Client: How can an antibody complement a surface where charged, polar and hydrophobic side chains lie close together? That is the problem posed by this site on a DUF3781 domain-containing protein from Streptococcus.

The target sequence is: MKEILLASLDKFHTTDLGKVRLQKNLLLREENPVLWAKGFIQRSETKISHKEKNFYVSDNYIVLAINTSSYTIITGHKE

The starting antibody Fv is: VH: QVQLVQSGAEVKKPGASVKVSCKAFGYTFTNDVMHWVRQAPGQGLEWVGWIMLLTGKTNYAQKFQGRVTMTRDTSISTAYMELSRLRSDDTAVYYCARYDMDELDAIIWGQGTMVTVSS VL: DIQMTQSPSSVSASVGDRVTIACRASESISNYLNWYQQRPGKAPQLLIYAASNLASGVPSRFSGSGSGTDFTLTINSLQPEDFATYYCQQLKSLSPTFGGGTKLEIK

Structure prediction before any mutation:
Amino acid sequence: MKEILLASLDKFHTTDLGKVRLQKNLLLREENPVLWAKGFIQRSETKISHKEKNFYVSDNYIVLAINTSSYTIITGHKE
Amino acid sequence: QVQLVQSGAEVKKPGASVKVSCKAFGYTFTNDVMHWVRQAPGQGLEWVGWIMLLTGKTNYAQKFQGRVTMTRDTSISTAYMELSRLRSDDTAVYYCARYDMDELDAIIWGQGTMVTVSS
Amino acid sequence: DIQMTQSPSSVSASVGDRVTIACRASESISNYLNWYQQRPGKAPQLLIYAASNLASGVPSRFSGSGSGTDFTLTINSLQPEDFATYYCQQLKSLSPTFGGGTKLEIK
């Protein structure tokens, strides 16, 4: 399952609001939240689950939601 | 399930302010985005602004900058839109709409609040 | 702001007809386009998200297509409940604007 996301890494994108949500919800200091999200997906400790229309990429603190049909990074939040 | 219930209709005079509330039931406020959208009689939908419910960050349509304030009270799961210096062309139904954090197709609309501005 | 232009502004059709409604963005919005149905006196309801994905509970006679600047909503075999006003909305930018609407009327 993680291999499917890693093979599609260059397809991930989000809206301008999606970038703002990532920055604000996760307290990111990086200017490019999509690049941060791609790095987060690649970390060895992240786990991936698939529920209905979305992939959920998580560690003990953070969850990202990614729409499976559009590769849209919807949002992220802290647990 | 999730339901948004808005405050009742308002009749205002030009120059006054109105504050519309939007209370969420069946779901707690999280990192969702609440949009406000209005519709003048016989007209189309017009985006007014949004508020990120977790952080309070807002963005307003340029036409409303300086006249609109969006807030929320997470303890009672309620969002607010206040529009000041009302004009007759602000007469419209005002909707709140919640865009879910995790689901692109989970958009919930309130029932609408009619605001009538007349002398 | 990204301007959304819908055409036609209204259309008359009969039950069983196929109708196509267009929406054009003033700049590329990728696939970040929603379609809504609004029946008289009701709040809008989501039909299509991300240009082509049916929202939950929406009949399969509705379909969406397009990317970039040009998008279409197609309704196959119109039913009586489909006579409503339809709006597109772009969600690419921080100011997610609506199209002007298309009113679908019974002939």
């Amino acid at each position: 399952m993680k291999e499917i996301l890693l093979a599609s890494l260059d397809k991930f994108h989000t809206t301008d609001l999606g970038k703002v949500r990532l920055q604000k919800n996760l307290l990111l200091r990086e200017e490019n939240p999509v690049l941060w999200a791609k790095g987060f997906i690649q970390r060895s400790e992240t786990k991936i689950s698939h529920k209905e229309k979305n992939f959920y990429v998580s560690d003990n603190y953070i969850v990202l939601a990614i729409n499976t049909s559009s590769y849209t990074i919807i949002t992220g939040h802290k647990e | 399930q999730v339901q948004l219930v808005q405050s009742g209709a308002e009749v205002k005079k030009p120059g006054a302010s109105v504050k519309v509330s939007c209370k969420a039931f069946g779901y707690t406020f999280t990192n969702d985005v609440m949009h406000w959208v209005r519709q003048a009689p016989g007209q189309g939908l017009e985006w007014v602004g949004w508020i990120m419910l977790l952080t309070g960050k807002t963005n307003y349509a340029q036409k409303f900058q300086g006249r609109v304030t969006m807030t929320r009270d997470t303890s009672i799961s309620t969002a607010y839109m206040e529009l000041s210096r009302l004009r007759s062309d602000d007469t419209a139904v005002y909707y709140c709409a919640r865009y879910d954090m995790d689901e692109l197709d989970a958009i919930i609309w309130g029932q609408g609040t009619m605001v009538t501005v007349s002398s | 702001d990204i301007q959304m232009t819908q055409s036609p502004s209204s259309v008359s059709a009969s039950v069983g007809d196929r109708v196509t409604i267009a929406c054009r963005a003033s700049e590329s919005i990728s696939n970040y386009l929603n379609w809504y149905q609004q029946r008289p006196g009701k709040a809008p309801q989501l039909l299509i998200y991300a240009a082509s994905n049916l929202a939950s509970g929406v009949p399969s006679r509705f379909s969406g297509s397009g990317s970039g600047t040009d998008f279409t909503l197609t309704i196959n075999s119109l039913q009586p409940e489909d006579f409503a006003t339809y709006y597109c909305q772009q969600l690419k930018s921080l100011s997610p604007t609506f199209g002007g609407g298309t009113k679908l009327e019974i002939k």

Consultant: Every structure and effect here is predicted, and none rests on a binding measurement. HC and LC mark the antibody's heavy and light chains, and residues without a chain label are the target's. Numbering runs sequentially along each chain.

Client: What happens with LC N31D, N53G and K92V?

Consultant: LC Asn31 grazes His13 and Ser70, LC Asn53 hydrogen-bonds to Ser69, and LC Lys92 holds Asp16 by a backbone hydrogen bond and a salt bridge. The predicted effect is strongly negative, with no reliable pose. Losing the side chains that meet Ser69 and Asp16 may explain it, though the mutations cannot be separated.

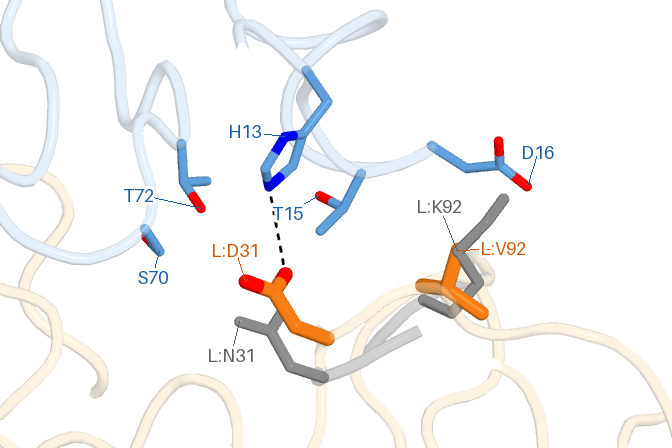
LC K92V and N31D near His13, Asp16 and Ser70, with old side chains gray, new ones orange and target residues blue. Throughout, dashed lines are the polar contacts of just the one model drawn; only those that persist from model to model count as bonds in the text.

Client: And HC M52L with LC S95P?

Consultant: HC Met52 rests against Arg21 and Lys24, while LC Ser95 has no lasting contact. This pair is negative in the prediction, and its placement is uncertain. Branched leucine may fit less well than flexible methionine, or proline may distort its loop.

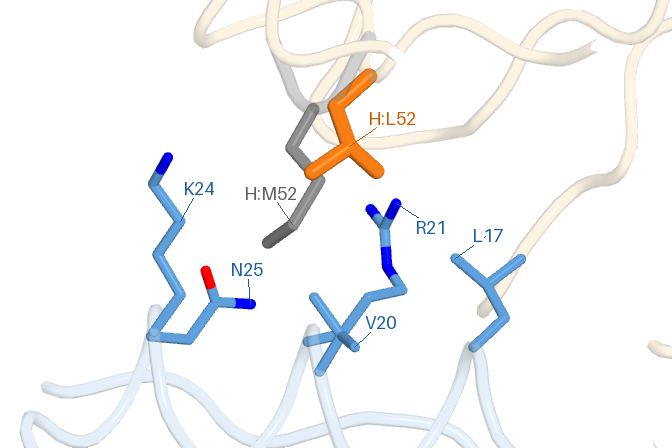
HC M52L beside Arg21 and Lys24.

Client: What about HC D32E and M52D with LC L94Y?

Consultant: HC Asp32 skims Arg21, HC Met52 lies on Arg21 and Lys24, and LC Leu94 covers Asp16 and Leu17. The predicted effect is negative. No dependable pose emerges, so disturbed packing at HC 52 or LC 94 is only a guess.

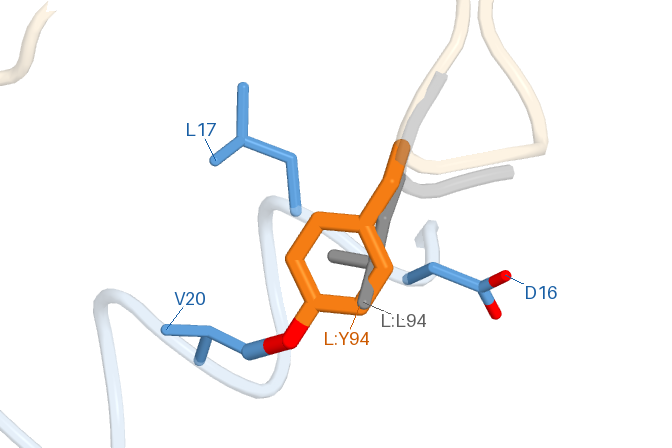
LC L94Y beside Asp16, Leu17 and Val20.

Client: How do HC M101F and D102Y fare?

Consultant: HC Met101 touches Thr75 and His77, while HC Asp102 leans on Tyr56 and bonds through its backbone to Asn54. Together the mutations have a negative predicted effect and leave the pose unresolved. Two adjacent rings may crowd the target's strands.

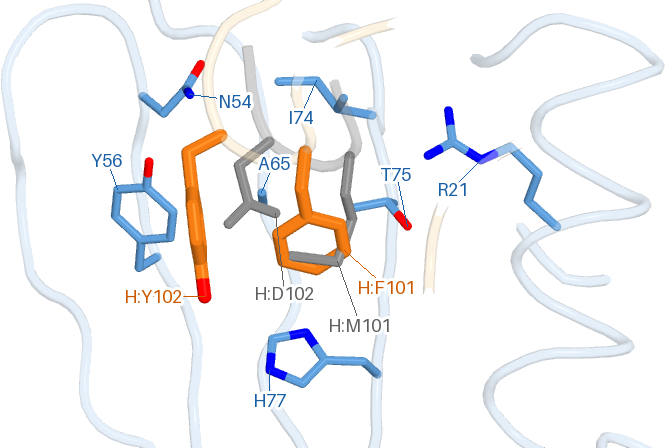
HC D102Y and M101F near Asn54, Tyr56, Thr75 and His77.

Client: What does LC Y32D do alone?

Consultant: LC Tyr32 lies along His13, Thr14 and Thr15, hydrogen-bonding to His13 and the Thr14 backbone. The predicted effect is neutral. Aspartate keeps the His13 bond and Thr15 contact, and LC Ser30 and LC Asn31 now engage His13. That may offset packing lost here and at HC Val33 and HC Met52.

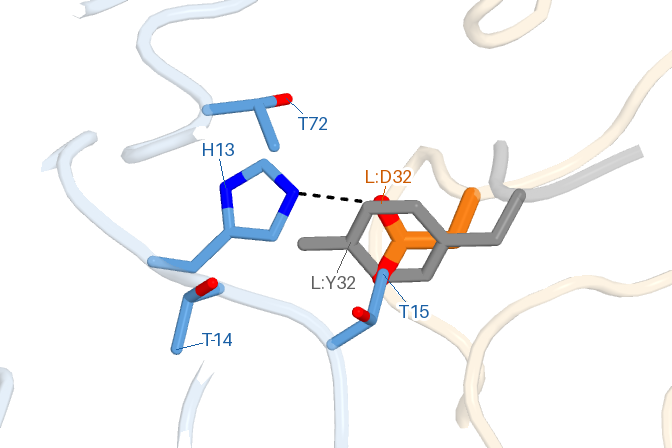
LC Y32D against His13, Thr14 and Thr15.

Client: Suppose HC M101F comes with HC N31D.

Consultant: HC Met101 sits on Thr75 and His77, and HC Asn31 bonds to His77 and, through its backbone, Arg21. The prediction is neutral, so the start remains the working design. Phenylalanine keeps the packing, and HC Asp31 exchanges His77 for bonds to Asn25 and Thr75, while LC Asn53 loses Ser69. Gains and losses seem to cancel.

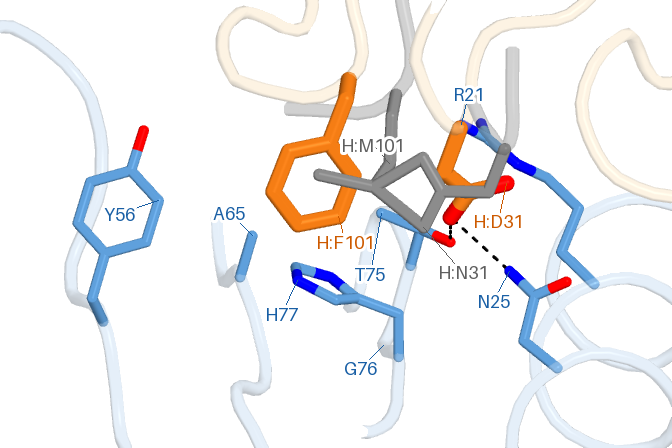
HC N31D and M101F near Arg21, Asn25, Thr75 and His77.

Client: What of HC K57P with LC Y32H and S93R?

Consultant: HC Lys57 contacts Val20 and Lys24, LC Tyr32 spans His13 to Thr15, and LC Ser93 just reaches Asp16. The predicted effect is positive, and this variant becomes the working design. LC Arg93 forms a salt bridge with Asp16, LC His32 keeps the His13 bond and loop packing, and HC Pro57 only brushes Lys24. The HC Met101 backbone also gains a bond to Arg21. The new charge pair plausibly helps, but no mutation is isolated.

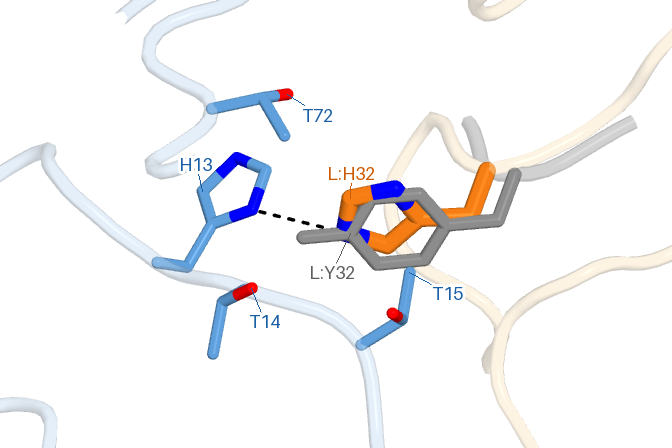
LC Y32H against His13, Thr14 and Thr15.

Client: From there, what about LC Y49A and R93D?

Consultant: LC Tyr49, in the framework, lightly touches Lys53 and Asn67, and LC Arg93 pairs with Asp16. The prediction comes out negative, without a trustworthy pose. An acid facing Asp16 probably repels it, though removing the tyrosine ring could also matter.

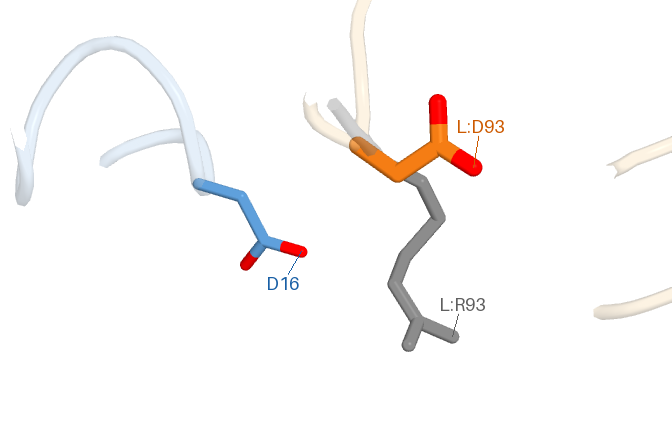
LC R93D beside Asp16.

Client: And HC E103L with LC N31T and N53Y?

Consultant: In the working design each makes a hydrogen bond: HC Glu103 to Asn54, LC Asn31 to the Ser70 backbone, and LC Asn53 to Ser69. Replacing them has a negative predicted effect. Tyrosine lies against Ser69 and Ser70 and bonds to the Ser69 backbone, but leucine and threonine make only glancing contacts. Their lost bonds likely outweigh the added packing.

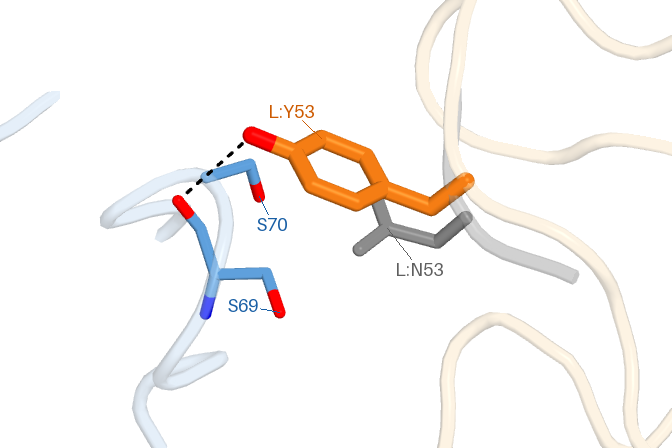
LC N53Y beside Ser69 and Ser70.

Client: How does LC L94V compare?

Consultant: LC Leu94 rests on Asp16 and Leu17. Shortening it is negative in the prediction. Valine touches Asp16 and makes a backbone bond to it, but misses Leu17, and LC His32 slips off Thr14. Leucine's reach to a hydrophobic partner appears to matter.

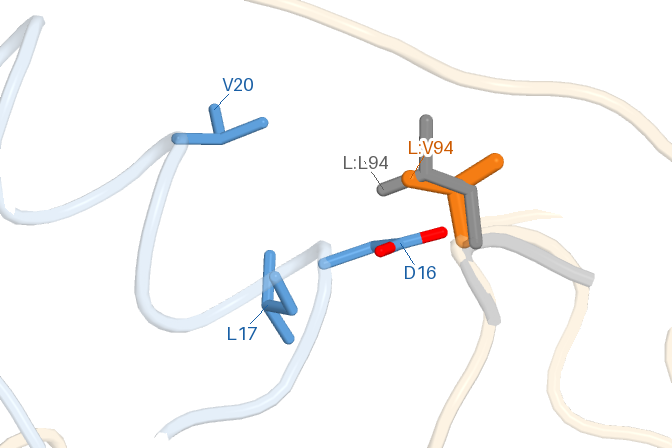
LC L94V near Asp16, Leu17 and Val20.

Client: What do HC N31D and M101F do in this working design?

Consultant: Here HC Asn31 only grazes Arg21 and Asn25, while HC Met101 contacts Thr75 and His77 and bonds through its backbone to Arg21. The predicted effect is positive, and both mutations are carried forward. HC Asp31 makes a salt bridge with Arg21 and a hydrogen bond to Asn25, phenylalanine retains Arg21 and Thr75, and HC Asp102 gains a bond to Tyr56. The same pair is neutral in the starting design, perhaps because asparagine is already well engaged there.

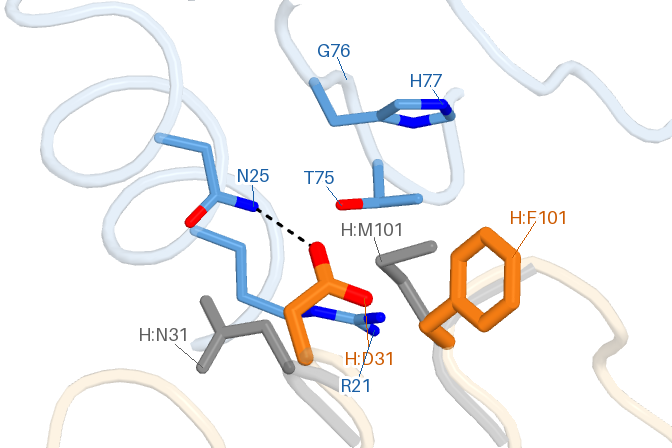
HC M101F and N31D near Arg21, Asn25 and Thr75.

Client: What follows from HC D105W with LC K92D?

Consultant: HC Asp105 forms a salt bridge with Lys53, and LC Lys92 bonds to the backbones of Thr14 and Asp16. The predicted effect is large and negative. Tryptophan meets Thr72 instead of Lys53, and LC Asp92 keeps only the Asp16 backbone bond. Heavy-chain bonds to Arg21 and Tyr56 also go. Breaking a charge pair and placing an acid near Asp16 could each contribute.

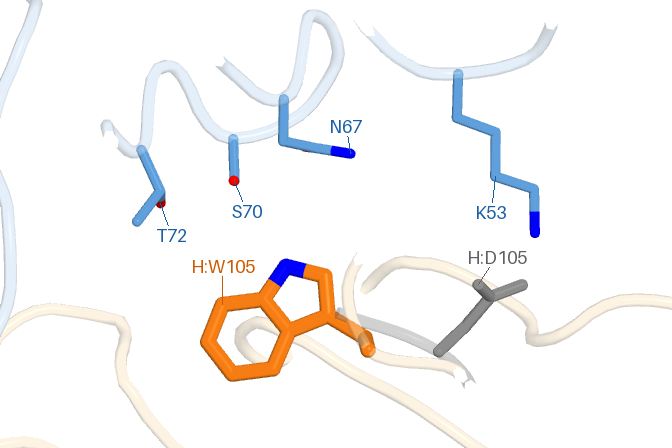
HC D105W near Lys53 and Thr72.

Client: And HC L104D with LC H32T and L94Q?

Consultant: HC Leu104 nestles against Asn67, Thr72 and Ile74. LC His32 contacts His13 to Thr15 and Thr72, and LC Leu94 covers Asp16 and Leu17. The prediction is strongly negative, with no credible pose. Making both leucines polar probably sacrifices hydrophobic packing, although the threonine may share the blame.

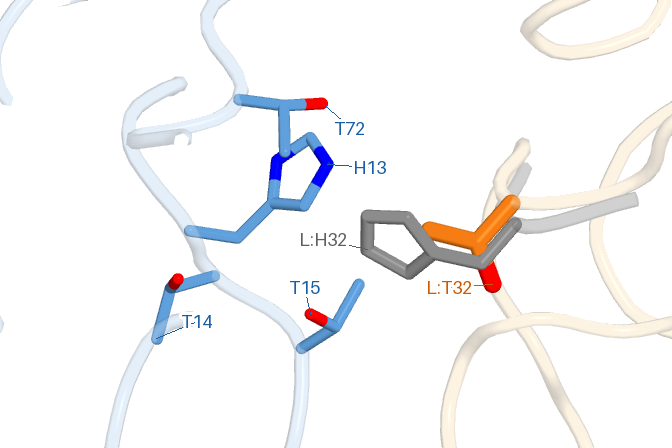
LC H32T near His13, Thr14, Thr15 and Thr72.

Client: What about HC D100H alone?

Consultant: HC Asp100 has only a marginal contact with Arg21. The predicted effect is strongly positive, and the mutation joins the working design. Histidine makes no persistent target contact. Elsewhere, LC Lys92 gains a salt bridge with Asp16 and HC Phe101 loses its backbone bond to Arg21. These contacts do not explain so large a gain. Removing a charge from this acidic loop might help it adopt a suitable shape.

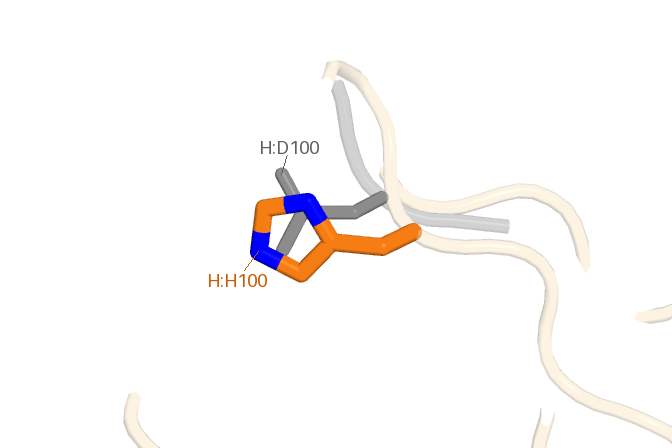
HC D100H, with no target residue near enough to be drawn.

Client: How do HC L104W and LC R93S fare?

Consultant: HC Leu104 now sits on Asn67 and Ile74, and LC Arg93 pairs with Asp16. A strongly negative effect is predicted. Tryptophan touches Thr72 and Ile74 but leaves Asn67, and serine hardly reaches Asp16. Despite added contacts from HC Asp31 and HC Val33, the bulky ring, the lost salt bridge or both seem costly.

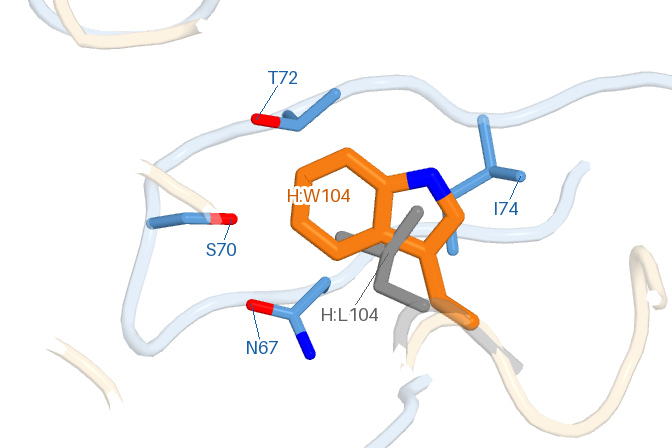
HC L104W near Asn67, Thr72 and Ile74.

Client: And if LC R93S comes with LC S30R?

Consultant: LC Ser30 skims His13, and LC Arg93 has its Asp16 salt bridge. The predicted effect is neutral, so the working design stands. LC Arg30 settles against His13, while LC Ser93 gives up the bridge and LC Lys92 no longer lies near the like charge of Lys19. Either these changes compensate or that bridge is dispensable, which casts suspicion on tryptophan in the previous variant.

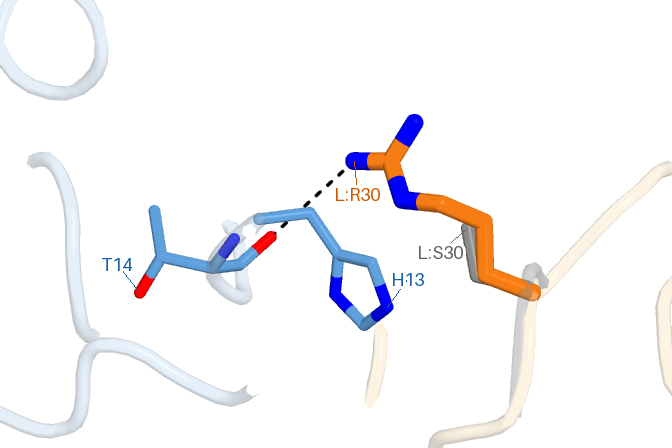
LC S30R beside His13 and Thr14.

Client: What does LC N31H do?

Consultant: LC Asn31 hydrogen-bonds to the Ser70 backbone. The mutation's predicted effect is negative. Histidine touches and bonds to His13 instead, and LC Lys92 loses its salt bridge with Asp16. The small amide's link to Ser70 may position the light chain better.

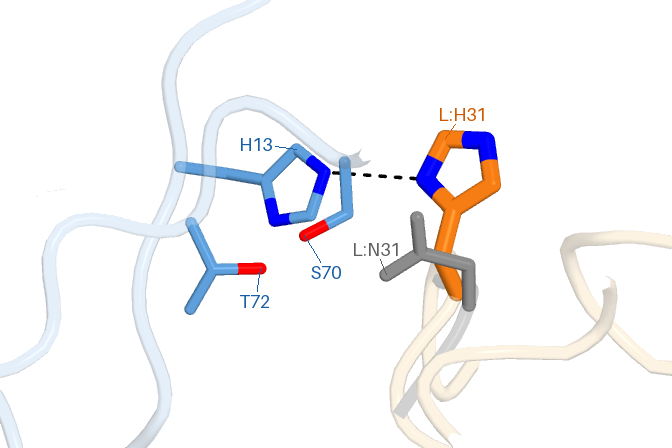
LC N31H near His13, Ser70 and Thr72.

Client: Which design is best overall?

Consultant: The one carrying HC N31D, K57P, D100H and M101F with LC Y32H and S93R. It is predicted to be far better than the start, with a confidently modelled interface.

Its sequence is: VH: QVQLVQSGAEVKKPGASVKVSCKAFGYTFTDDVMHWVRQAPGQGLEWVGWIMLLTGPTNYAQKFQGRVTMTRDTSISTAYMELSRLRSDDTAVYYCARYHFDELDAIIWGQGTMVTVSS VL: DIQMTQSPSSVSASVGDRVTIACRASESISNHLNWYQQRPGKAPQLLIYAASNLASGVPSRFSGSGSGTDFTLTINSLQPEDFATYYCQQLKRLSPTFGGGTKLEIK

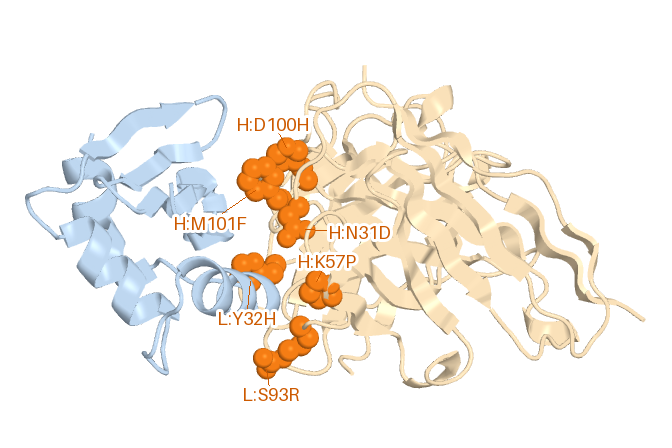
The whole final complex, with the target pale blue, the binder pale orange and side chains that differ from the start as orange spheres.

Client: So what does this target want from a binder?

Consultant: The predictions favor matching charges locally: LC Lys92 and LC Arg93 toward Asp16, HC Asp105 toward Lys53 and, depending on context, HC Asp31 near Arg21. They favor medium-sized hydrophobic side chains for packing, with LC Leu94 joining HC Trp50 on Leu17, HC Leu104 on Asn67 and Ile74, and HC Met52 along Arg21.

Compact polar residues supply hydrogen bonds, from LC Asn31 to Ser70, LC Asn53 to Ser69, and HC Asp102 to Asn54 and Tyr56. LC 32 accepts quite different side chains that bond to His13. At HC 100, histidine is strongly preferred to aspartate even without a steady target contact.

The predictions argue against valine at LC 94 and histidine at LC 31. With less certainty, since those mutations come in groups, they also disfavor acids facing Asp16, polar replacements for the two leucines, and large rings at HC 102, 104 or 105.